User: The target is an ATP-binding cassette domain-containing protein from Clostridium, possibly a single domain of it.

Target sequence: MIEIRRLNKSYKNNVIFNECTISFESNKINFLMGANGQGKTTLFKCLLNLDNYSGEILFDDYKFKDIINNIFAIYDDSPLYLNLTGLQNISIFLERKVSKHEYEAFQNILSNRILERKVREYSYGQKKILSIIIAFLKAPKYLIIDEISNGLDFETMIWLKDNLKLLSKNTTIIATGHQFEFYNNIIDNLYIINDKKIVQVDKKFKDKGLSSVYEQFISKH

Starting nanobody, numbered sequentially along the chain: EVQLVESGGGQVETGGSLRLSCQASGSGFGLYNMAWFRQRPGKEREFVATIYAFPEVTTYGSSVKGRFTISRDNAKSTVYLQMNSLKPEDTAVYYCYALLNVRESWGQGTQVTVSS

Co-folded model of the target and the binder:
Amino acid sequence: MIEIRRLNKSYKNNVIFNECTISFESNKINFLMGANGQGKTTLFKCLLNLDNYSGEILFDDYKFKDIINNIFAIYDDSPLYLNLTGLQNISIFLERKVSKHEYEAFQNILSNRILERKVREYSYGQKKILSIIIAFLKAPKYLIIDEISNGLDFETMIWLKDNLKLLSKNTTIIATGHQFEFYNNIIDNLYIINDKKIVQVDKKFKDKGLSSVYEQFISKH
Amino acid sequence: EVQLVESGGGQVETGGSLRLSCQASGSGFGLYNMAWFRQRPGKEREFVATIYAFPEVTTYGSSVKGRFTISRDNAKSTVYLQMNSLKPEDTAVYYCYALLNVRESWGQGTQVTVSS
Repeated sequence: MIEIRRLNKSYKNNVIFNECTISFESNKINFLMGANGQGKTTLFKCLLNLDNYSGEILFDDYKFKDIINNIFAIYDDSPLYLNLTGLQNISIFLERKVSKHEYEAFQNILSNRILERKVREYSYGQKKILSIIIAFLKAPKYLIIDEISNGLDFETMIWLKDNLKLLSKNTTIIATGHQFEFYNNIIDNLYIINDKKIVQVDKKFKDKGLSSVYEQFISKH
Repeated sequence: EVQLVESGGGQVETGGSLRLSCQASGSGFGLYNMAWFRQRPGKEREFVATIYAFPEVTTYGSSVKGRFTISRDNAKSTVYLQMNSLKPEDTAVYYCYALLNVRESWGQGTQVTVSS
């Protein structure tokens, strides 16, 4: 599991987290809900060791530095190397060359030889698909996702749902986004950022739907 | 909805090999993401291997990587798990799994027993 113990994070006078203690369940899709500016991105930066904090964050009793090769992240400013090709990105993250078989399979998803072009030339959707391909091949123990479903067509969204659900059987996933219909039928656990802390919502949330939970706990009249 | 029936389980000595088969019934087998899971005595069900429909990519749990191979024959609507270099800790009930459009289907399982 991913454990957060007494997390404190501030930017000057703006307290984001205050003595936050929570755990995310292993090999599940853990969805994090919160209003804009309430700390979703700040949490992801802390989890990825991209910003300073006090307290502890442990990945199955290990610190980030000990599991860096087992964690992968997908977000708008994705960790992709924009000046390198799609194939070069895959090779770097996997620490091996892509096989001929893998290349041919990926061409069916990313048409027109886009894998041979620099990632800076990719559309928003193409960058997301490339990041998902890397996550599948890398099969990380931990996957952090921000806003993955935005800007994708319907068929790509169905493909993504199935692949995330299956990947989660061997990967601990923390995801966020505002596309609640995308997540309604695939997440296992729901968490809310509220009052500088993170709390887990009762599993009855599945009966209500994510939009209703958002209205109840986050969005005010 | 797909029905899944596993076969090929049994008893084998340490270092031996077995090949599990999972026969699927229903249409559209080539569209299903397929996997094997196992439940060891007193443990929760755990991931073993996946074979995706598109792209046809395989992934493995760390405890079986390099020893087990998942494959599929879409013409026979069958998924296989080739298990080599078997260890006593591989003793479990092995379950076939199928996923399409967020719908999960499970087989009834087949017992694999690895003796010392």

Expert: All structures and effects on binding described here come from computational prediction, not from laboratory measurement.

User: What does p.Thr50Arg do in the nanobody's CDR2?

Expert: The variant ranks lower than the parent, here the starting design. Thr50 rests against the target's Leu166. With the longer, positively charged arginine, the model cannot place this variant reliably, so there are no new contacts to explain the result.

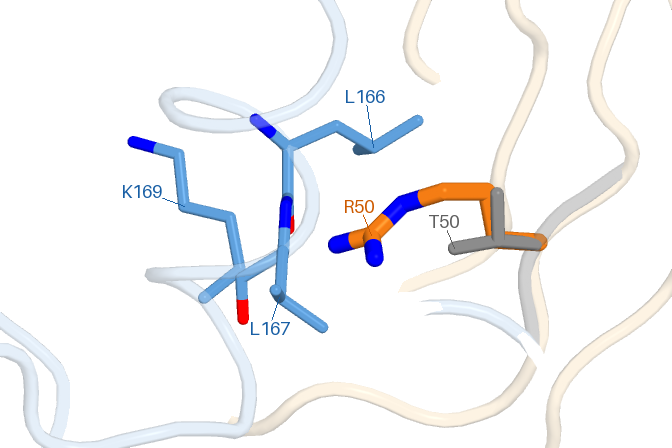
p.Thr50Arg overlaid on the parent's pose near target Leu166, Leu167 and Lys169, with the old side chain gray, the new one orange and target residues blue. These views use one predicted model apiece and draw its polar contacts as dashes; the description keeps to bonds found in a majority of the models.

User: What about p.Ala35Tyr, in CDR1?

Expert: It is predicted to be damaging. Ala35 only grazes target Leu166, and the tyrosine variant has no dependable binding geometry. A large ring may not fit where a methyl group sits, though that is an inference.

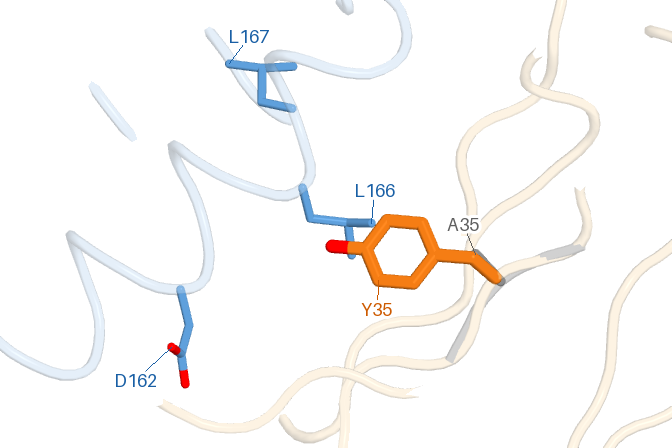
p.Ala35Tyr overlaid on the parent's pose, with target Asp162, Leu166 and Leu167.

User: How does p.Thr50Leu compare with the parent?

Expert: Predicted affinity falls. Leucine might seem a natural partner for target Leu166, which Thr50 touches, but the modelled placement becomes uncertain. Extra hydrophobic surface alone does not appear to help here.

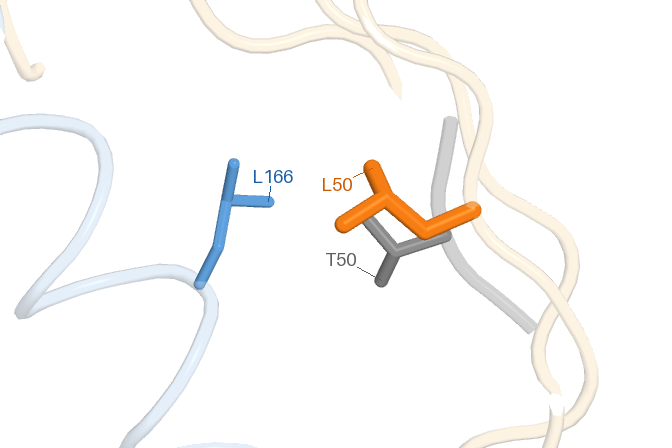
p.Thr50Leu beside target Leu166.

User: What happens with p.Asn33Asp in CDR1?

Expert: The predicted effect is negative. Asn33 lies against target Leu166, while the aspartate variant finds no trustworthy pose. The two side chains are nearly the same shape, so the cost may come from putting a negative charge beside a leucine and near the target's Asp162.

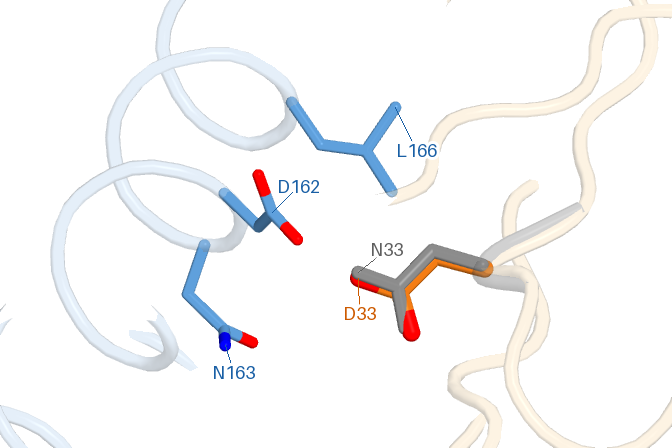
p.Asn33Asp overlaid on the parent's pose, with target Asp162, Asn163 and Leu166.

User: And p.Pro55Ile, in CDR2?

Expert: It is predicted to be tolerated, ranking about level with the parent, which stays. Pro55 nestles against target Ala105, Phe106, Ile109 and Trp159, whereas isoleucine keeps only Ala105. The backbone of binder Phe54 loses its hydrogen bond to Trp159, and binder Phe47 gains contact with target Lys169, which may partly compensate.

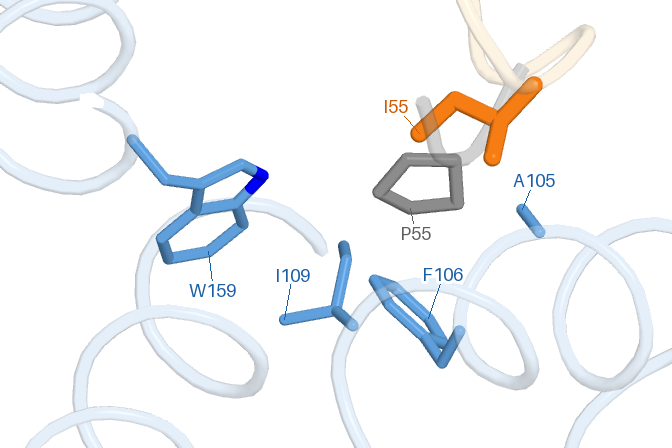
p.Pro55Ile with target Ala105, Phe106, Ile109 and Trp159.

User: What is the effect of p.Tyr97Gly in CDR3?

Expert: The modelled interaction gets weaker. Tyr97 is one of several binder residues surrounding target Leu166, and with glycine the complex is poorly defined. Removing the whole side chain probably leaves a gap and loosens the base of the loop.

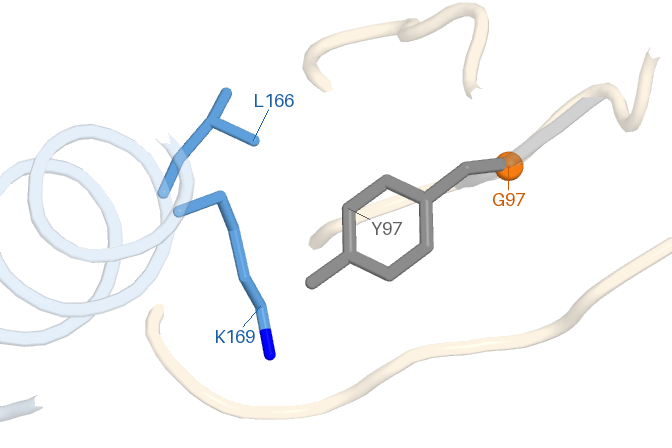
p.Tyr97Gly overlaid on the parent's pose, with target Leu166 and Lys169.

User: How does p.Asn101Trp fare, also in CDR3?

Expert: It ranks lower. Binder Asn101 hydrogen-bonds to target Asp162 through its backbone, and the tryptophan variant cannot be positioned with confidence. Tryptophan has the same backbone atoms, so any harm is presumably indirect, perhaps from its bulk disturbing the loop.

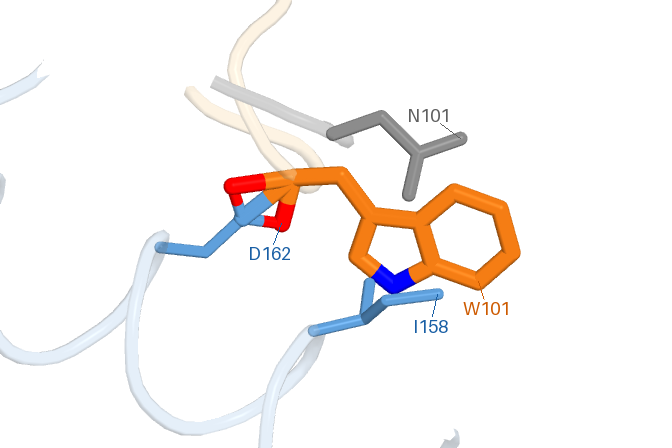
p.Asn101Trp with target Ile158 and Asp162.

User: What does p.Thr50Gln do?

Expert: Predicted affinity drops. Glutamine offers a longer, neutral, polar side chain in place of the threonine touching target Leu166, but no reliable arrangement emerges. The contacts therefore give no clear reason.

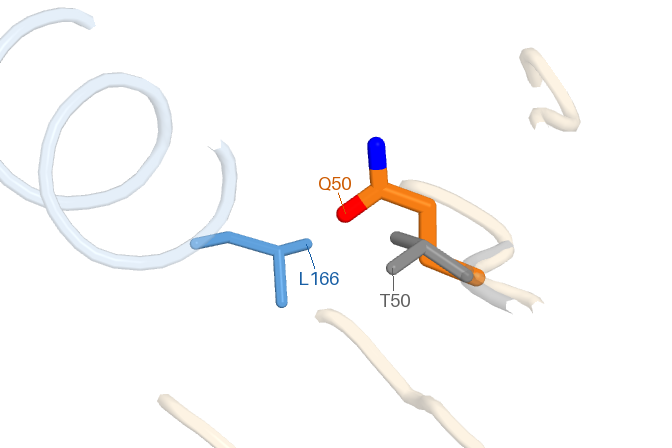
p.Thr50Gln beside target Leu166.

User: And p.Thr59Ile in CDR2?

Expert: This change is predicted to be damaging. Thr59 just brushes target Phe136. Isoleucine keeps the branched shape and swaps the hydroxyl for hydrocarbon, which could suit an aromatic neighbor, yet the pose becomes uncertain and the cause is unclear.

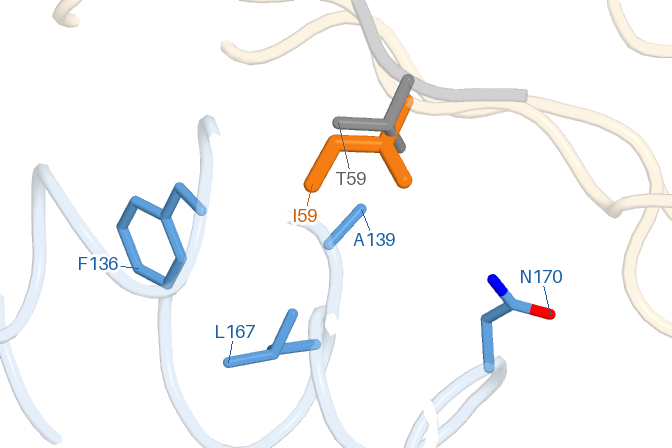
p.Thr59Ile with target Phe136, Ala139, Leu167 and Asn170.

User: What about p.Tyr97Val?

Expert: The predicted effect is negative. Tyrosine reaches target Leu166, while valine, like glycine, leaves the model unsure where the nanobody sits. Together the two variants suggest that this position needs the reach or flat surface of the ring.

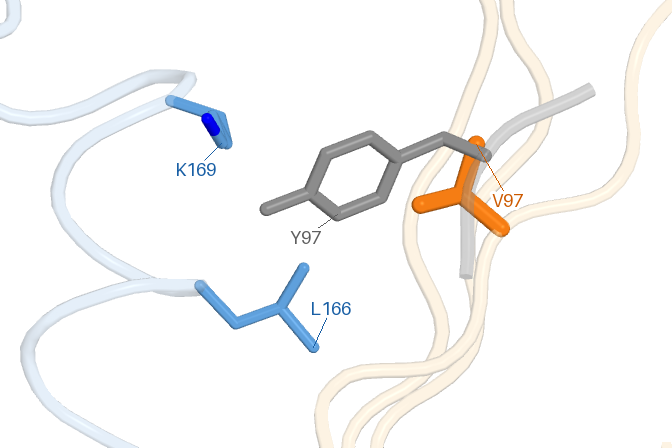
p.Tyr97Val with target Leu166 and Lys169.

User: How does p.Pro55Met turn out?

Expert: Predicted affinity is essentially unchanged, and the parent stays. Methionine retains proline's contacts with target Ala105 and Phe106, drops Ile109 and Trp159, and adds a hydrogen bond from its backbone to target His101. Binder Phe54 again loses its bond to Trp159. A flexible hydrophobic chain seems to make a roughly even trade.

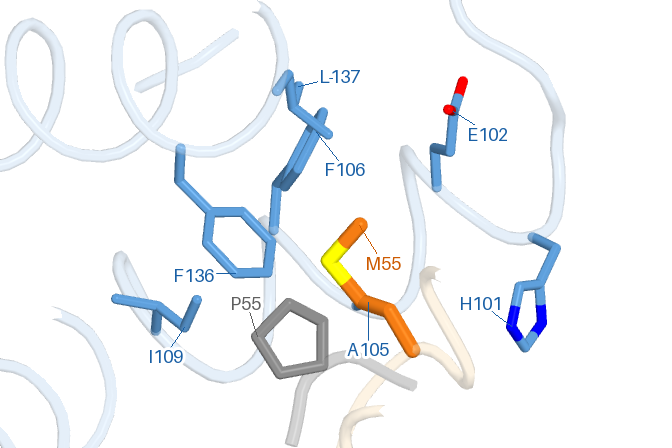
p.Pro55Met with target His101, Glu102, Ala105, Phe106, Ile109, Phe136 and Leu137.

User: What happens with p.Leu100Arg in CDR3?

Expert: Predicted affinity rises, and this variant becomes the parent. Leucine and arginine both make only glancing contact with target Asp162, so the contacts do not account for the gain. A positive charge near that aspartate may help at a distance, but no salt bridge is modelled.

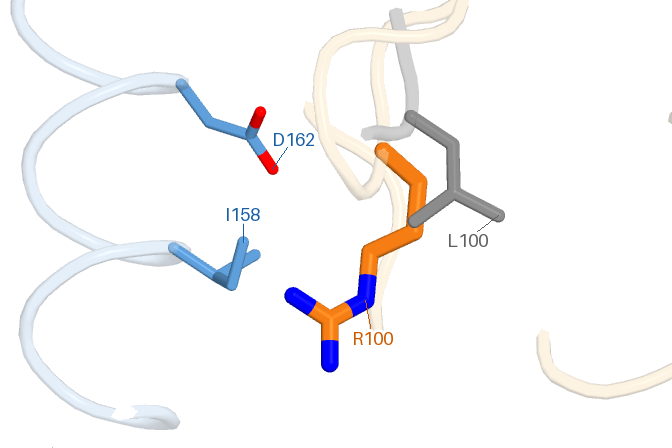
p.Leu100Arg with target Ile158 and Asp162.

User: What does p.Glu56Phe in CDR2 do to this parent?

Expert: The variant ranks lower. Glu56 leans on target His101, whereas phenylalanine holds no consistent contact with the target. This spot may suit a flexible, polar side chain better than a rigid hydrophobic ring.

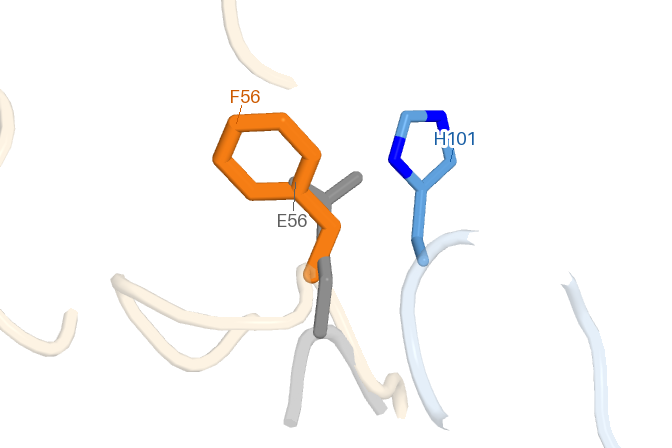
p.Glu56Phe beside target His101.

User: What about p.Thr50Arg on the parent carrying Arg100?

Expert: The modelled interaction gets far stronger, and this variant becomes the parent. Where threonine touches only target Leu166, arginine lies along both Leu166 and Leu167 and hydrogen-bonds to their backbone. Its long stem suits the leucines, and its charged tip is a good donor for backbone carbonyls. Three other binder residues gain target contacts: Tyr52 with Phe136, Thr59 with Leu137, and Tyr97 with Lys169.

The same change ranks lower in the starting design, which differs only at position 100. Its benefit thus appears to depend on that background, although the contacts do not show why.

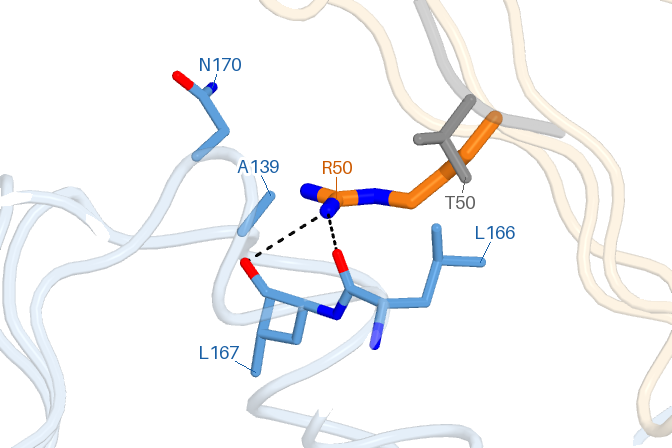
p.Thr50Arg with target Ala139, Leu166, Leu167 and Asn170.

User: How does p.Val102Leu in CDR3 fare?

Expert: It is predicted to be advantageous and is carried forward into the parent. Like valine, leucine touches target Lys161, Lys165, Asn185 and Ile186 and keeps a backbone hydrogen bond to Asp162. The larger side chain may fill the space among the lysine stems and isoleucine more snugly.

Elsewhere, the backbone bond of binder Phe54 moves from target Trp159 to Asn163. Binder Asn33 loses target Leu166, and binder Pro55 loses target Phe106, so the gain is not simply a matter of more contacts.

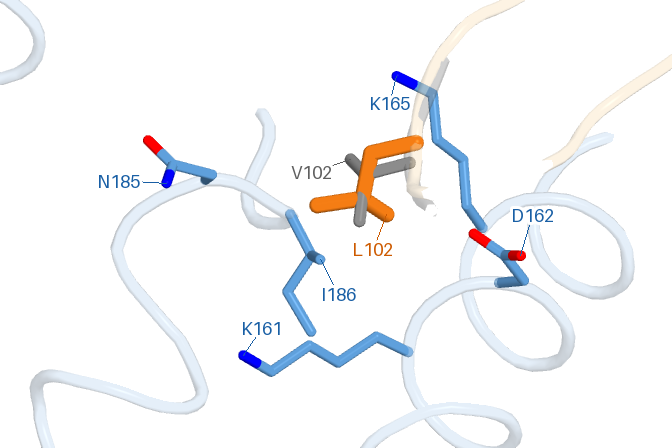
p.Val102Leu with target Lys161, Asp162, Lys165, Asn185 and Ile186.

User: And p.Pro55Tyr?

Expert: Predicted affinity falls sharply, so the parent stays. Tyrosine keeps target Ala105 and Ile109, exchanges Trp159 for Asn108, and forms a backbone hydrogen bond to His101. Binder Asn33 regains target Leu166, but the rest of CDR2 suffers: Phe54 loses its bond to target Asn163, Val57 loses Phe106, and Thr59 loses Leu137. The bulky ring may displace the loop. Isoleucine and methionine are tolerated here, though on a different parent.

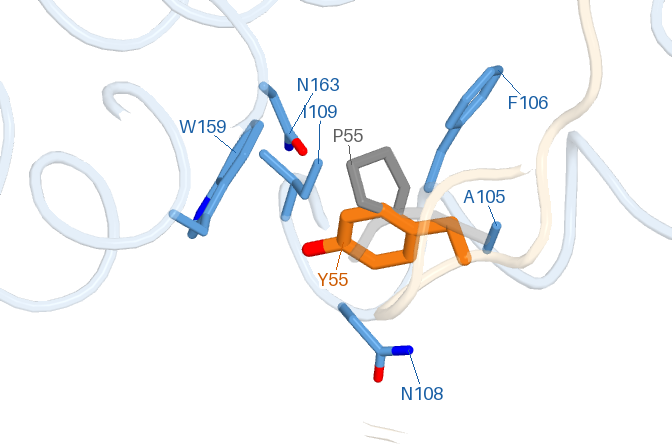
p.Pro55Tyr with target Ala105, Phe106, Asn108, Ile109, Trp159 and Asn163.

User: Which design is best overall?

Expert: The one combining p.Thr50Arg, p.Leu100Arg and p.Val102Leu. It ranks far higher than the starting design, and its interface is predicted with confidence.

Final sequence: EVQLVESGGGQVETGGSLRLSCQASGSGFGLYNMAWFRQRPGKEREFVARIYAFPEVTTYGSSVKGRFTISRDNAKSTVYLQMNSLKPEDTAVYYCYALRNLRESWGQGTQVTVSS

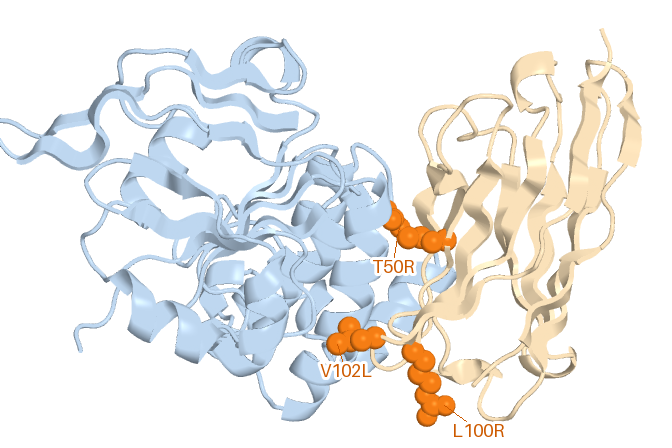
The whole final complex, with the target pale blue, the binder pale orange and the side chains that differ from the start as orange spheres.

User: What does this target want from a binder?

Expert: The predictions favor enclosing the target's helical Leu166 with binder Arg50, Tyr52, Tyr97 and Leu99. Position 50 does best with an arginine that bonds to the target backbone, a benefit seen only alongside Arg100. Position 97 favors its aromatic ring.

In CDR3, the models favor leucine at 102 against target Lys161, Lys165 and Ile186, backbone bonds from Asn101 and Leu102 to target Asp162, and a salt bridge from Glu104 to target Lys169. In CDR2, Phe54 and a compact Pro55 cover the hydrophobic patch around target Ile109 and Trp159, while Glu56 meets target His101. Framework Phe37 and Phe47 rest on target Lys169 and Asn170, respectively.

The predictions argue against large rings at binder positions 35, 55, 56 and 101, aspartate at 33, isoleucine at 59, and small side chains at 97. Leucine and glutamine at 50 are also disfavored, at least in the starting background.